Researcher: A phenylalanine on a strand of the ATP synthase epsilon chain marks this site, along with a methionine, a leucine and a loop proline.

The target sequence is: MADTLKLEIVTPESKIYSEDVEMVTLPGSEGEAGIYPNHVPLMTQVQAGEIVVSRDGNEEIVAIGEGFAEVTGEHVAILTDNAANSGDIDEAAAEQAKAKAEQRLQEGGDISEDEARALNQAVLYSQAQIKAKRRKRG

The starting 70-residue minibinder is: LEALREAAQALVAGRDRVEGNPEVEAARAAVFREWLRLAREYLRASPGERPPIDRRVPRFAERHEEVLRQ

This is the structural model for those sequences.
């Protein structure tokens, strides 16, 4: 039985995670989806949220924006607009980004549908960052 | 769907390469963002709306062939 899969999390600017892991949990559109080695091939949408990684008996958390997961038997690639390892998250900055996006949505005026969607995604991603950081500071 | 998967694999592989040229890195990032837009449209579309998107994916690969090979 395969013991690990290669998890890679990439954004347009960088690859922020690349490790062999025992299992990864994705924030799928219909709920959390656990991916283990030898999973059947799958390409699916992921929501802004937390990627939970089990590696070496430990749990690691990466906050991601909405994106896509390409799953094969020994490899999972997450392609997303934004991602941050929980250890790199500045909670105060994430709170400020969330508040700024929410304020822009409330003040509104002539925001386009595309702009409103982007602001909502920024809120969701900032929330994921805050949650990921708080889980590790337990 | 398979063509989207192949482009995704190329984009992930491209992130493994070290590149010092900011213009090339900016081009790679732009292609990555375009792929995200196309994939989002594809996966959100109902089955009857997918054929127009399926025709766009090969054109995306042709338009960005150089970047995707890197």
């Amino acid at each position: 039985m395969a013991d690990t899969l290669k998890l890679e999390i990439v954004t347009p600017e960088s690859k922020i995670y690349s490790e062999d892991v025992e299992m990864v949990t994705l924030p799928g559109s219909e709920g959390e989806a656990g991916i283990y080695p030898n999973h059947v091939p799958l390409m699916t949408q992921v929501q802004a949220g937390e990627i939970v990684v089990s590696r070496d008996g430990n749990e690691e958390i990466v906050a991601i924006g909405e994106g896509f997961a390409e799953v094969t038997g020994e490899h999972v690639a997450i392609l997303t607009d934004n991602a941050a390892n929980s250890g790199d998250i500045d909670e105060a900055a994430a709170e400020q980004a969330k508040a700024k996006a929410e304020q822009r949505l409330q003040e509104g005026g002539d925001i386009s549908e595309d702009e409103a969607r982007a602001l909502n995604q920024a809120v969701l991603y900032s929330q994921a960052q805050i949650k990921a950081k708080r889980r590790k500071r337990g | 769907l398979e063509a989207l998967r192949e482009a995704a694999q190329a984009l992930v592989a491209g992130r493994d390469r070290v590149e010092g040229n900011p213009e090339v890195e900016a081009a790679r990032a732009a292609v990555f963002r375009e792929w995200l837009r196309l994939a989002r449209e594809y996966l959100r579309a109902s089955p009857g709306e997918r054929p127009p998107i399926d025709r766009r994916v090969p054109r995306f690969a042709e338009r960005h062939e150089e970047v995707l090979r890197q």

How are its variants judged?

Modeller: Structures and binding changes alike are computed predictions, with nothing measured in a laboratory. Each variant is made from the running best and compared with it.

Researcher: Binder R5, on the first helix, lies against target M43 and forms a salt bridge with target E70, to which binder Q9 hydrogen-bonds. What does R5L/Q9N do?

Modeller: The predicted effect is about neutral, so the start remains the running best. Leucine keeps touching both target residues without the charge pairing, while the shorter asparagine hardly reaches E70. The contacts don't explain why these losses cost so little.

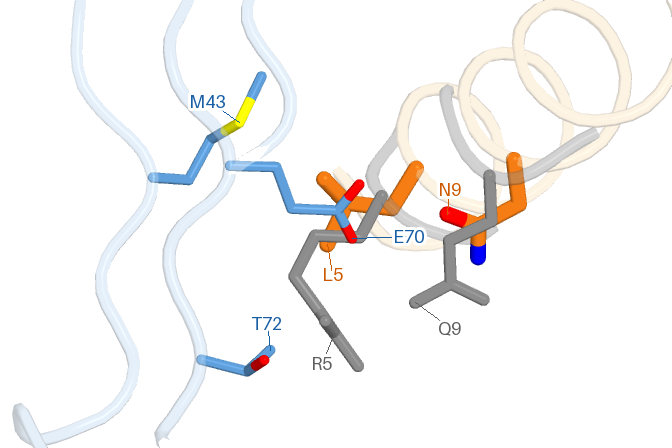
R5L/Q9N beside target M43, E70 and T72, with old side chains gray, new ones orange and target residues blue. Each close-up shows one of several predicted models, with close polar atoms joined by dashes; the text counts only contacts that most of the models share.

Researcher: And Q9R alone, replacing that hydrogen-bonding partner of target E70?

Modeller: It is roughly level by the score and is set aside. Arginine forms a salt bridge with E70, perhaps an even trade for the hydrogen bond.

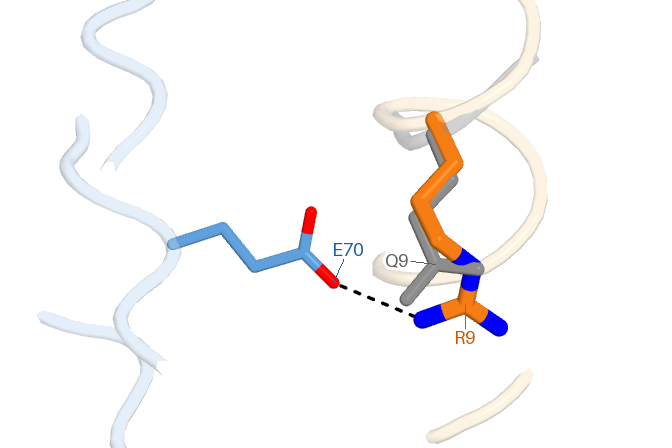
Q9R beside target E70.

Researcher: Binder R28, on the second helix, has no lasting contact with the target. What about R28Y?

Modeller: This variant is predicted to bind more tightly and becomes the running best. Tyrosine rests on target P12, and binder R33 gains a salt bridge to target D81. Aromatic faces pair well with proline rings, which probably contributes.

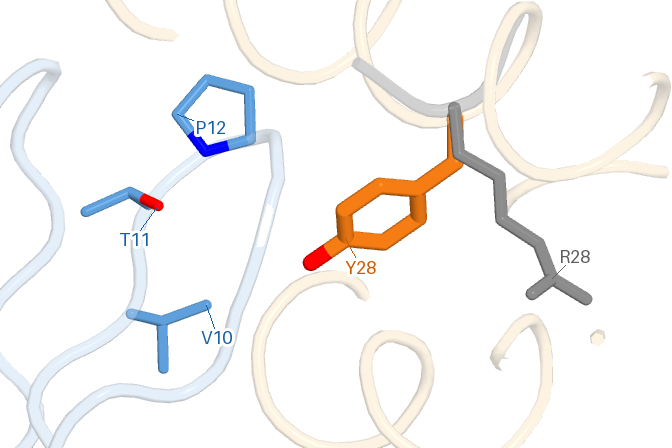
R28Y with target V10, T11 and P12.

Researcher: Binder A8 touches target L79, and binder A29 touches target P12. How does A8I/A29N fare?

Modeller: It is computed to be unfavorable and is dropped. Isoleucine additionally reaches target M43 and E70, and asparagine hydrogen-bonds to target E13. However, binder Q9 loses its hydrogen bond and binder V12 leaves target L79, suggesting that the branched isoleucine crowds its neighbors.

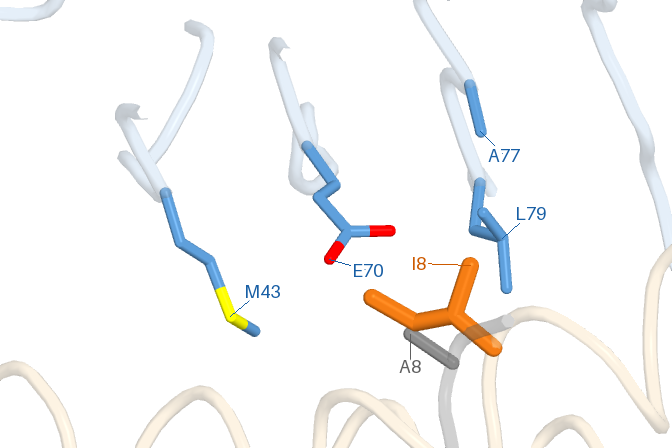
A8I among target M43, E70, A77 and L79.

Researcher: In A7L/L43F/F60L, only binder L43 starts with steady target contacts, at Q45 and F68. What happens?

Modeller: The predicted effect is large and positive, and all three edits carry forward. Binder F43 spreads across target M43, T44, Q45 and F68, while binder R5 gains target L42 and a hydrogen bond to the V71 backbone. The broad ring plausibly covers this patch better, though binder L7 and L60, still off the target, could act through the fold.

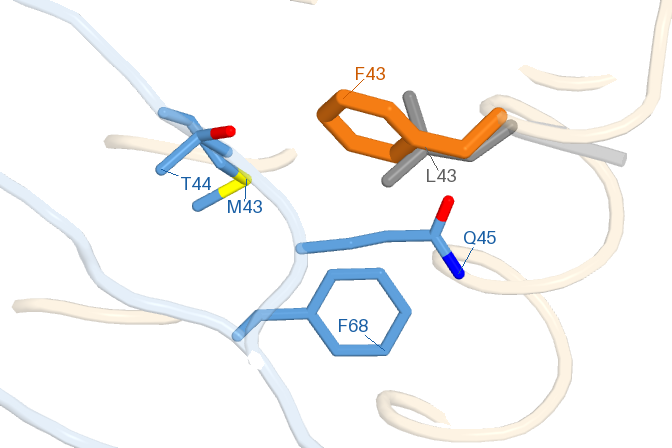
L43F with target M43, T44, Q45 and F68.

Researcher: R33I/F43L replaces that ring along with binder R33, which touches target P12 and pairs with E13 and D81. What is the prediction?

Modeller: It is expected to be a weaker binder, so the running best stands. Isoleucine keeps only target P12, leucine keeps only target F68, and binder R5 loses its added contacts. Lost salt bridges and reduced packing may both matter.

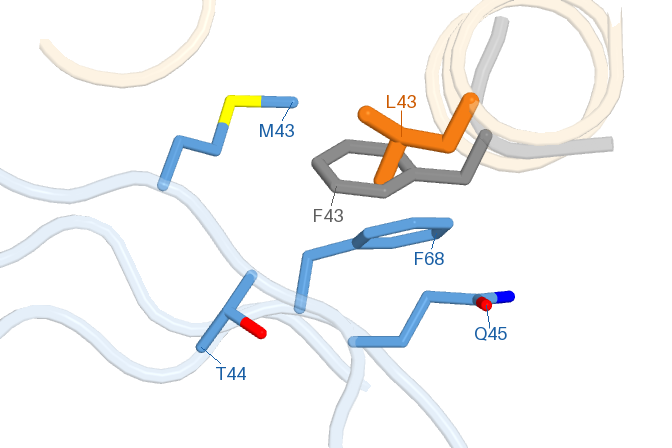
F43L with target M43, T44, Q45 and F68.

Researcher: Binder R15 lies along target V10, E13, S14 and K15, hydrogen-bonding to the backbone of P12 and E13. Binder F32 covers target V10, T11, P12 and L79. What if both change along with binder F43, in R15G/F32P/F43R?

Modeller: The variant is far inferior by the score and is discarded. It cannot be placed reliably on the target, so its contacts are unknown. Glycine and proline probably destabilize the helices, while two aromatic contacts disappear.

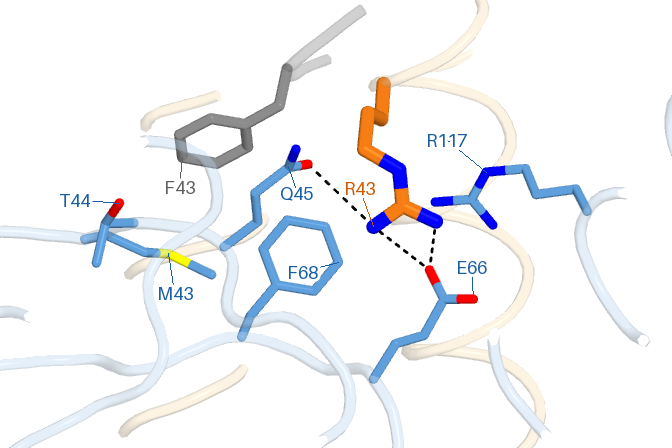
F43R with target M43, T44, Q45, E66, F68 and R117.

Researcher: Binder R40 touches target F68, and both it and binder R44 sit near the like-charged target R117. What about changing them together with the backbone-binding arginine, in R15H/R40Q/R44D?

Modeller: The predicted effect is negative, and none is kept. Glutamine hydrogen-bonds to target R117, while aspartate finds no steady partner. Histidine bonds to the backbone at target T11 and S14 instead of P12 and E13, a shift that may outweigh any relief from repulsion.

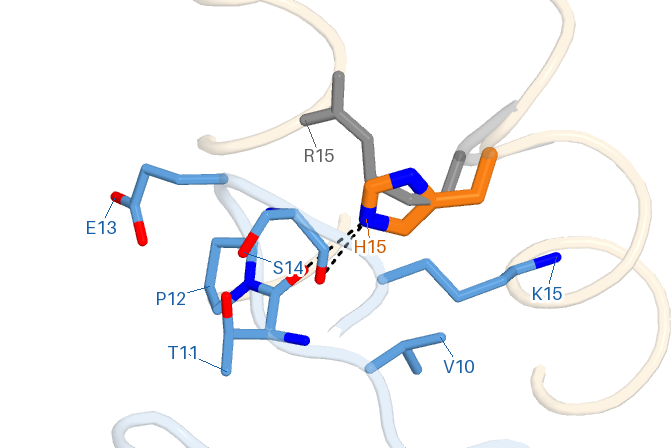
R15H along target residues V10 to K15.

Researcher: What does R15L do by itself, at that same target loop?

Modeller: It is predicted to bind more weakly, so arginine stays. Leucine still touches target V10, S14 and K15, but its side chain cannot donate hydrogen bonds. Packing alone apparently cannot replace arginine's hold on the backbone.

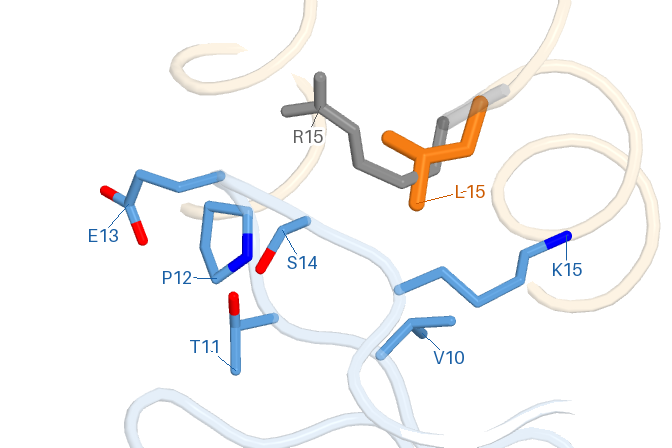
R15L along target residues V10 to K15.

Researcher: Binder L4 only grazes target M43, and binder R44 lies against target R117. How does L4M/R44K compare?

Modeller: Predicted binding is essentially unchanged, and the running best stays. Methionine settles against target M43 and lysine has no regular partner, so these contacts seem either minor or offsetting.

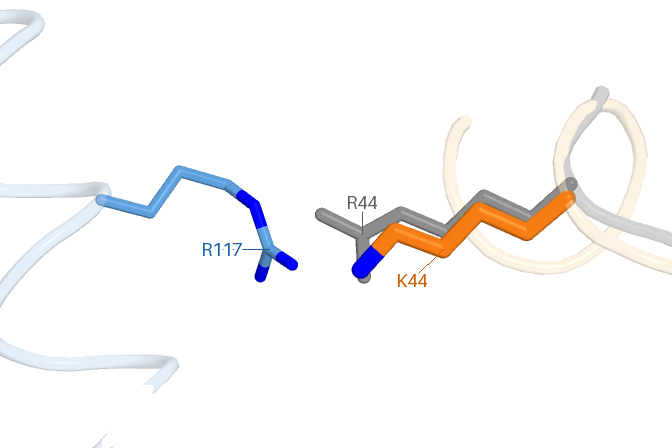
R44K near target R117.

Researcher: Binder Q9 still hydrogen-bonds to target E70, while binder P52, in the third helix, has no steady target contact. What about Q9R/P52A?

Modeller: The pair is computed to be favorable and becomes the running best. Arginine forms a salt bridge with E70, and alanine stays off the target. Since Q9R was neutral earlier, removing a helical proline may help, but the background has also changed, so neither edit earns sole credit.

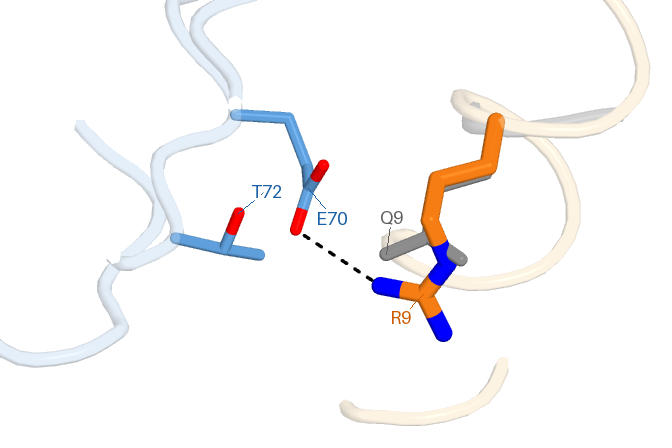
Q9R with target E70 and T72.

Researcher: Binder L11 rests on target L79. What follows from L11K?

Modeller: It is expected to be a much weaker binder and is dropped. Lysine scarcely meets L79, binder Y28 loses target P12, and binder R33 loses target D81. A charge in this nonpolar spot probably unsettles the wider interface.

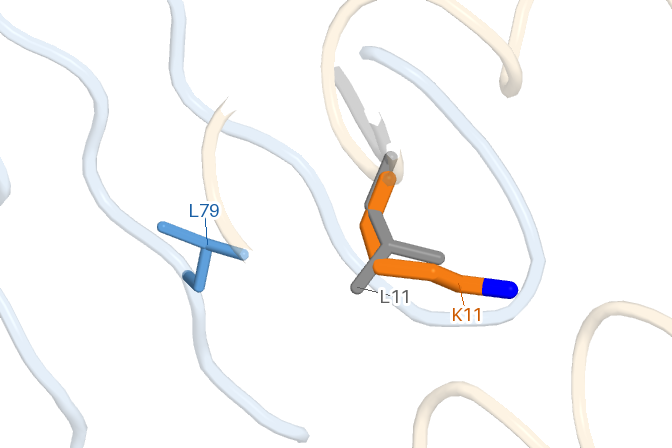
L11K beside target L79.

Researcher: Binder L1 touches target M43. What does L1K/R15W/R33V do, given that it also replaces the arginines holding the target's loop backbone and its E13 and D81 side chains?

Modeller: The predicted effect is strongly negative, so nothing carries forward. Lysine leaves the target, tryptophan lies on the loop without hydrogen bonds, and valine keeps only target P12. Binder L11 and Y28 also lose their contacts. The losses probably add up.

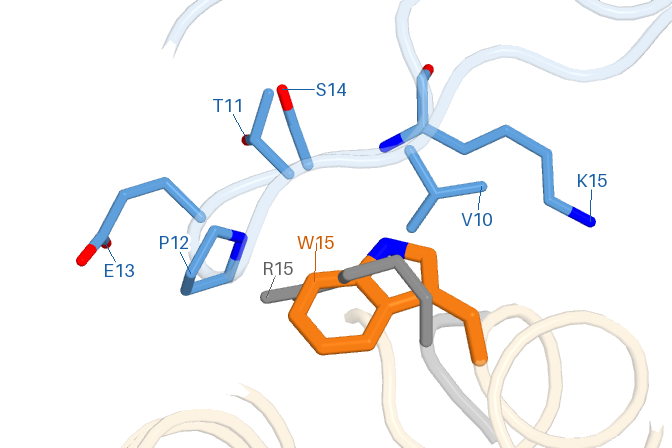
R15W along target residues V10 to K15.

Researcher: And R15N/A29K/F32H, where all three original binder residues contact target P12?

Modeller: It is inferior by the score and is set aside. Asparagine bonds to the backbone of target T11 and K15, lysine pairs with target E13, and binder R33 loses target D81. Histidine keeps phenylalanine's partners but is more polar, which may suit target V10 and L79 poorly. The altered backbone bonding could also be responsible.

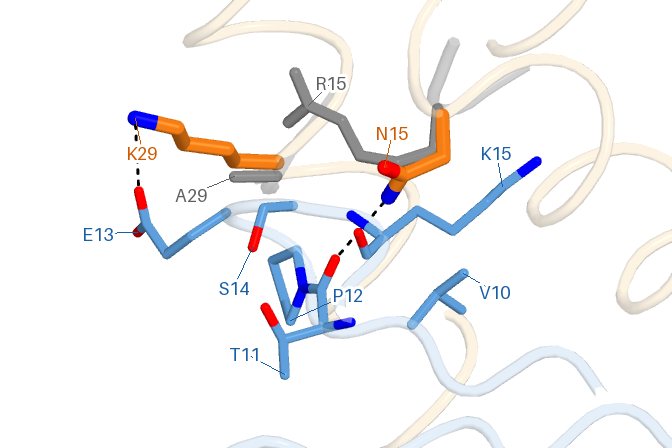
R15N/A29K along target residues V10 to K15.

Researcher: Binder W35 spans target M43, F68 and L79, while binder L1 and A29 touch target M43 and P12 respectively. How does L1I/A29R/W35M do?

Modeller: It is predicted to bind more weakly, leaving the running best in place. Isoleucine retains target M43 and arginine adds contact with target E13, but methionine reaches only target L79. Losing tryptophan's breadth is a likely cause, though it is not isolated.

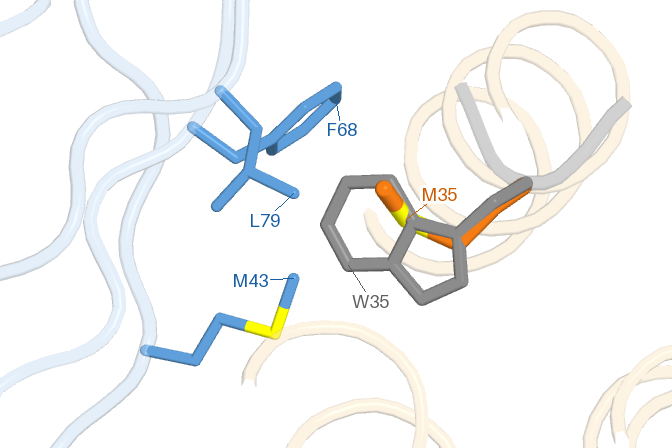
W35M with target M43, F68 and L79.

Researcher: W35I/L36M changes that tryptophan and binder L36, which touches target F68, T80 and D81. What results?

Modeller: This is computed to be unfavorable and is not kept. Isoleucine makes no lasting target contact, methionine trades target D81 for L79, and binder R33 loses its bridge to D81. The smaller residue at binder position 35 seems unable to span the patch.

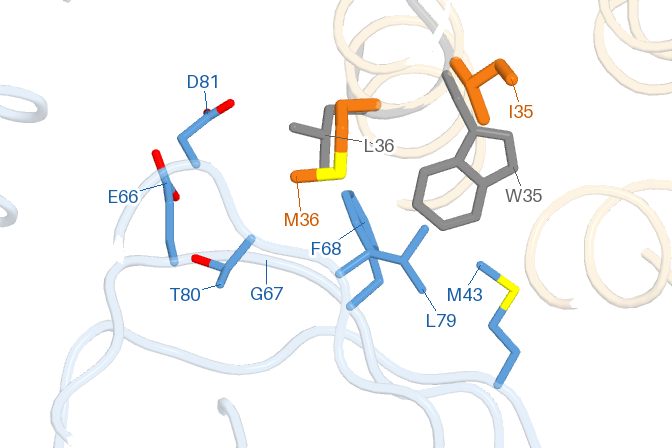
W35I/L36M with target M43, E66, G67, F68, L79, T80 and D81.

Researcher: Binder Y28 sits on target P12. What does Y28R do in this background?

Modeller: The predicted effect is negative, so tyrosine stays. Arginine finds no steady partner, and binder R33 loses target D81. This mirrors R28Y and supports a role for the ring against the proline.

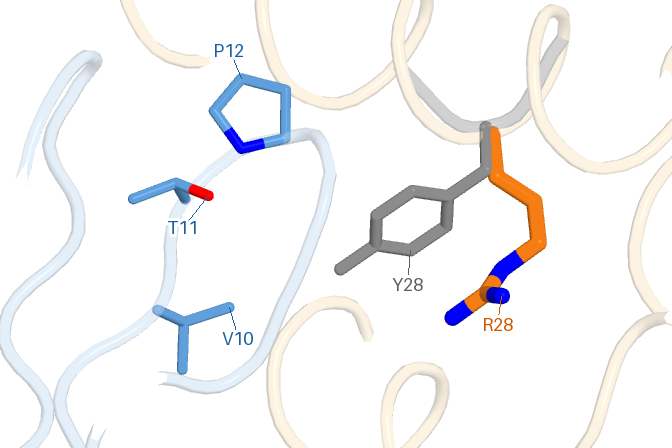
Y28R with target V10, T11 and P12.

Researcher: Which variant ranks highest overall?

Modeller: The one carrying A7L/Q9R/R28Y/L43F/P52A/F60L, which is far superior to the start by the score and has a confidently predicted interface.

Its sequence is: LEALRELARALVAGRDRVEGNPEVEAAYAAVFREWLRLAREYFRASPGERPAIDRRVPRLAERHEEVLRQ

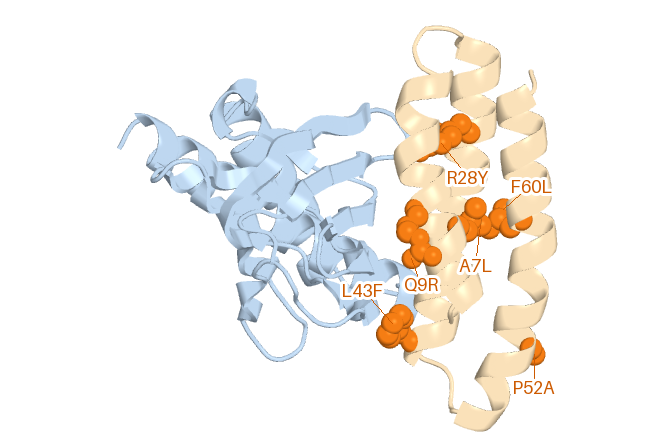
The final complex, with the target pale blue, the binder pale orange and side chains that differ from the start as orange spheres.

Researcher: What does this target want from a binder?

Modeller: The predictions favor broad nonpolar coverage of target M43, F68 and L79, supplied by binder L11, W35 and F43, with aromatic rings at binder positions 28 and 32 against target P12. Around that core they favor arginine at binder position 15 for the loop backbone, and probably at 33 for target E13 and D81. Binder R5 and R9 pair with target E70, although those salt bridges appear less decisive.

Single edits support the choices at binder positions 11, 15 and 28, while the others rest on combined edits. The predictions argue against lysine at 11 and against giving up R15 or Y28. More tentatively, they disfavor smaller side chains at 35 and 43, extra bulk at 8, and glycine or proline within the contacting helices.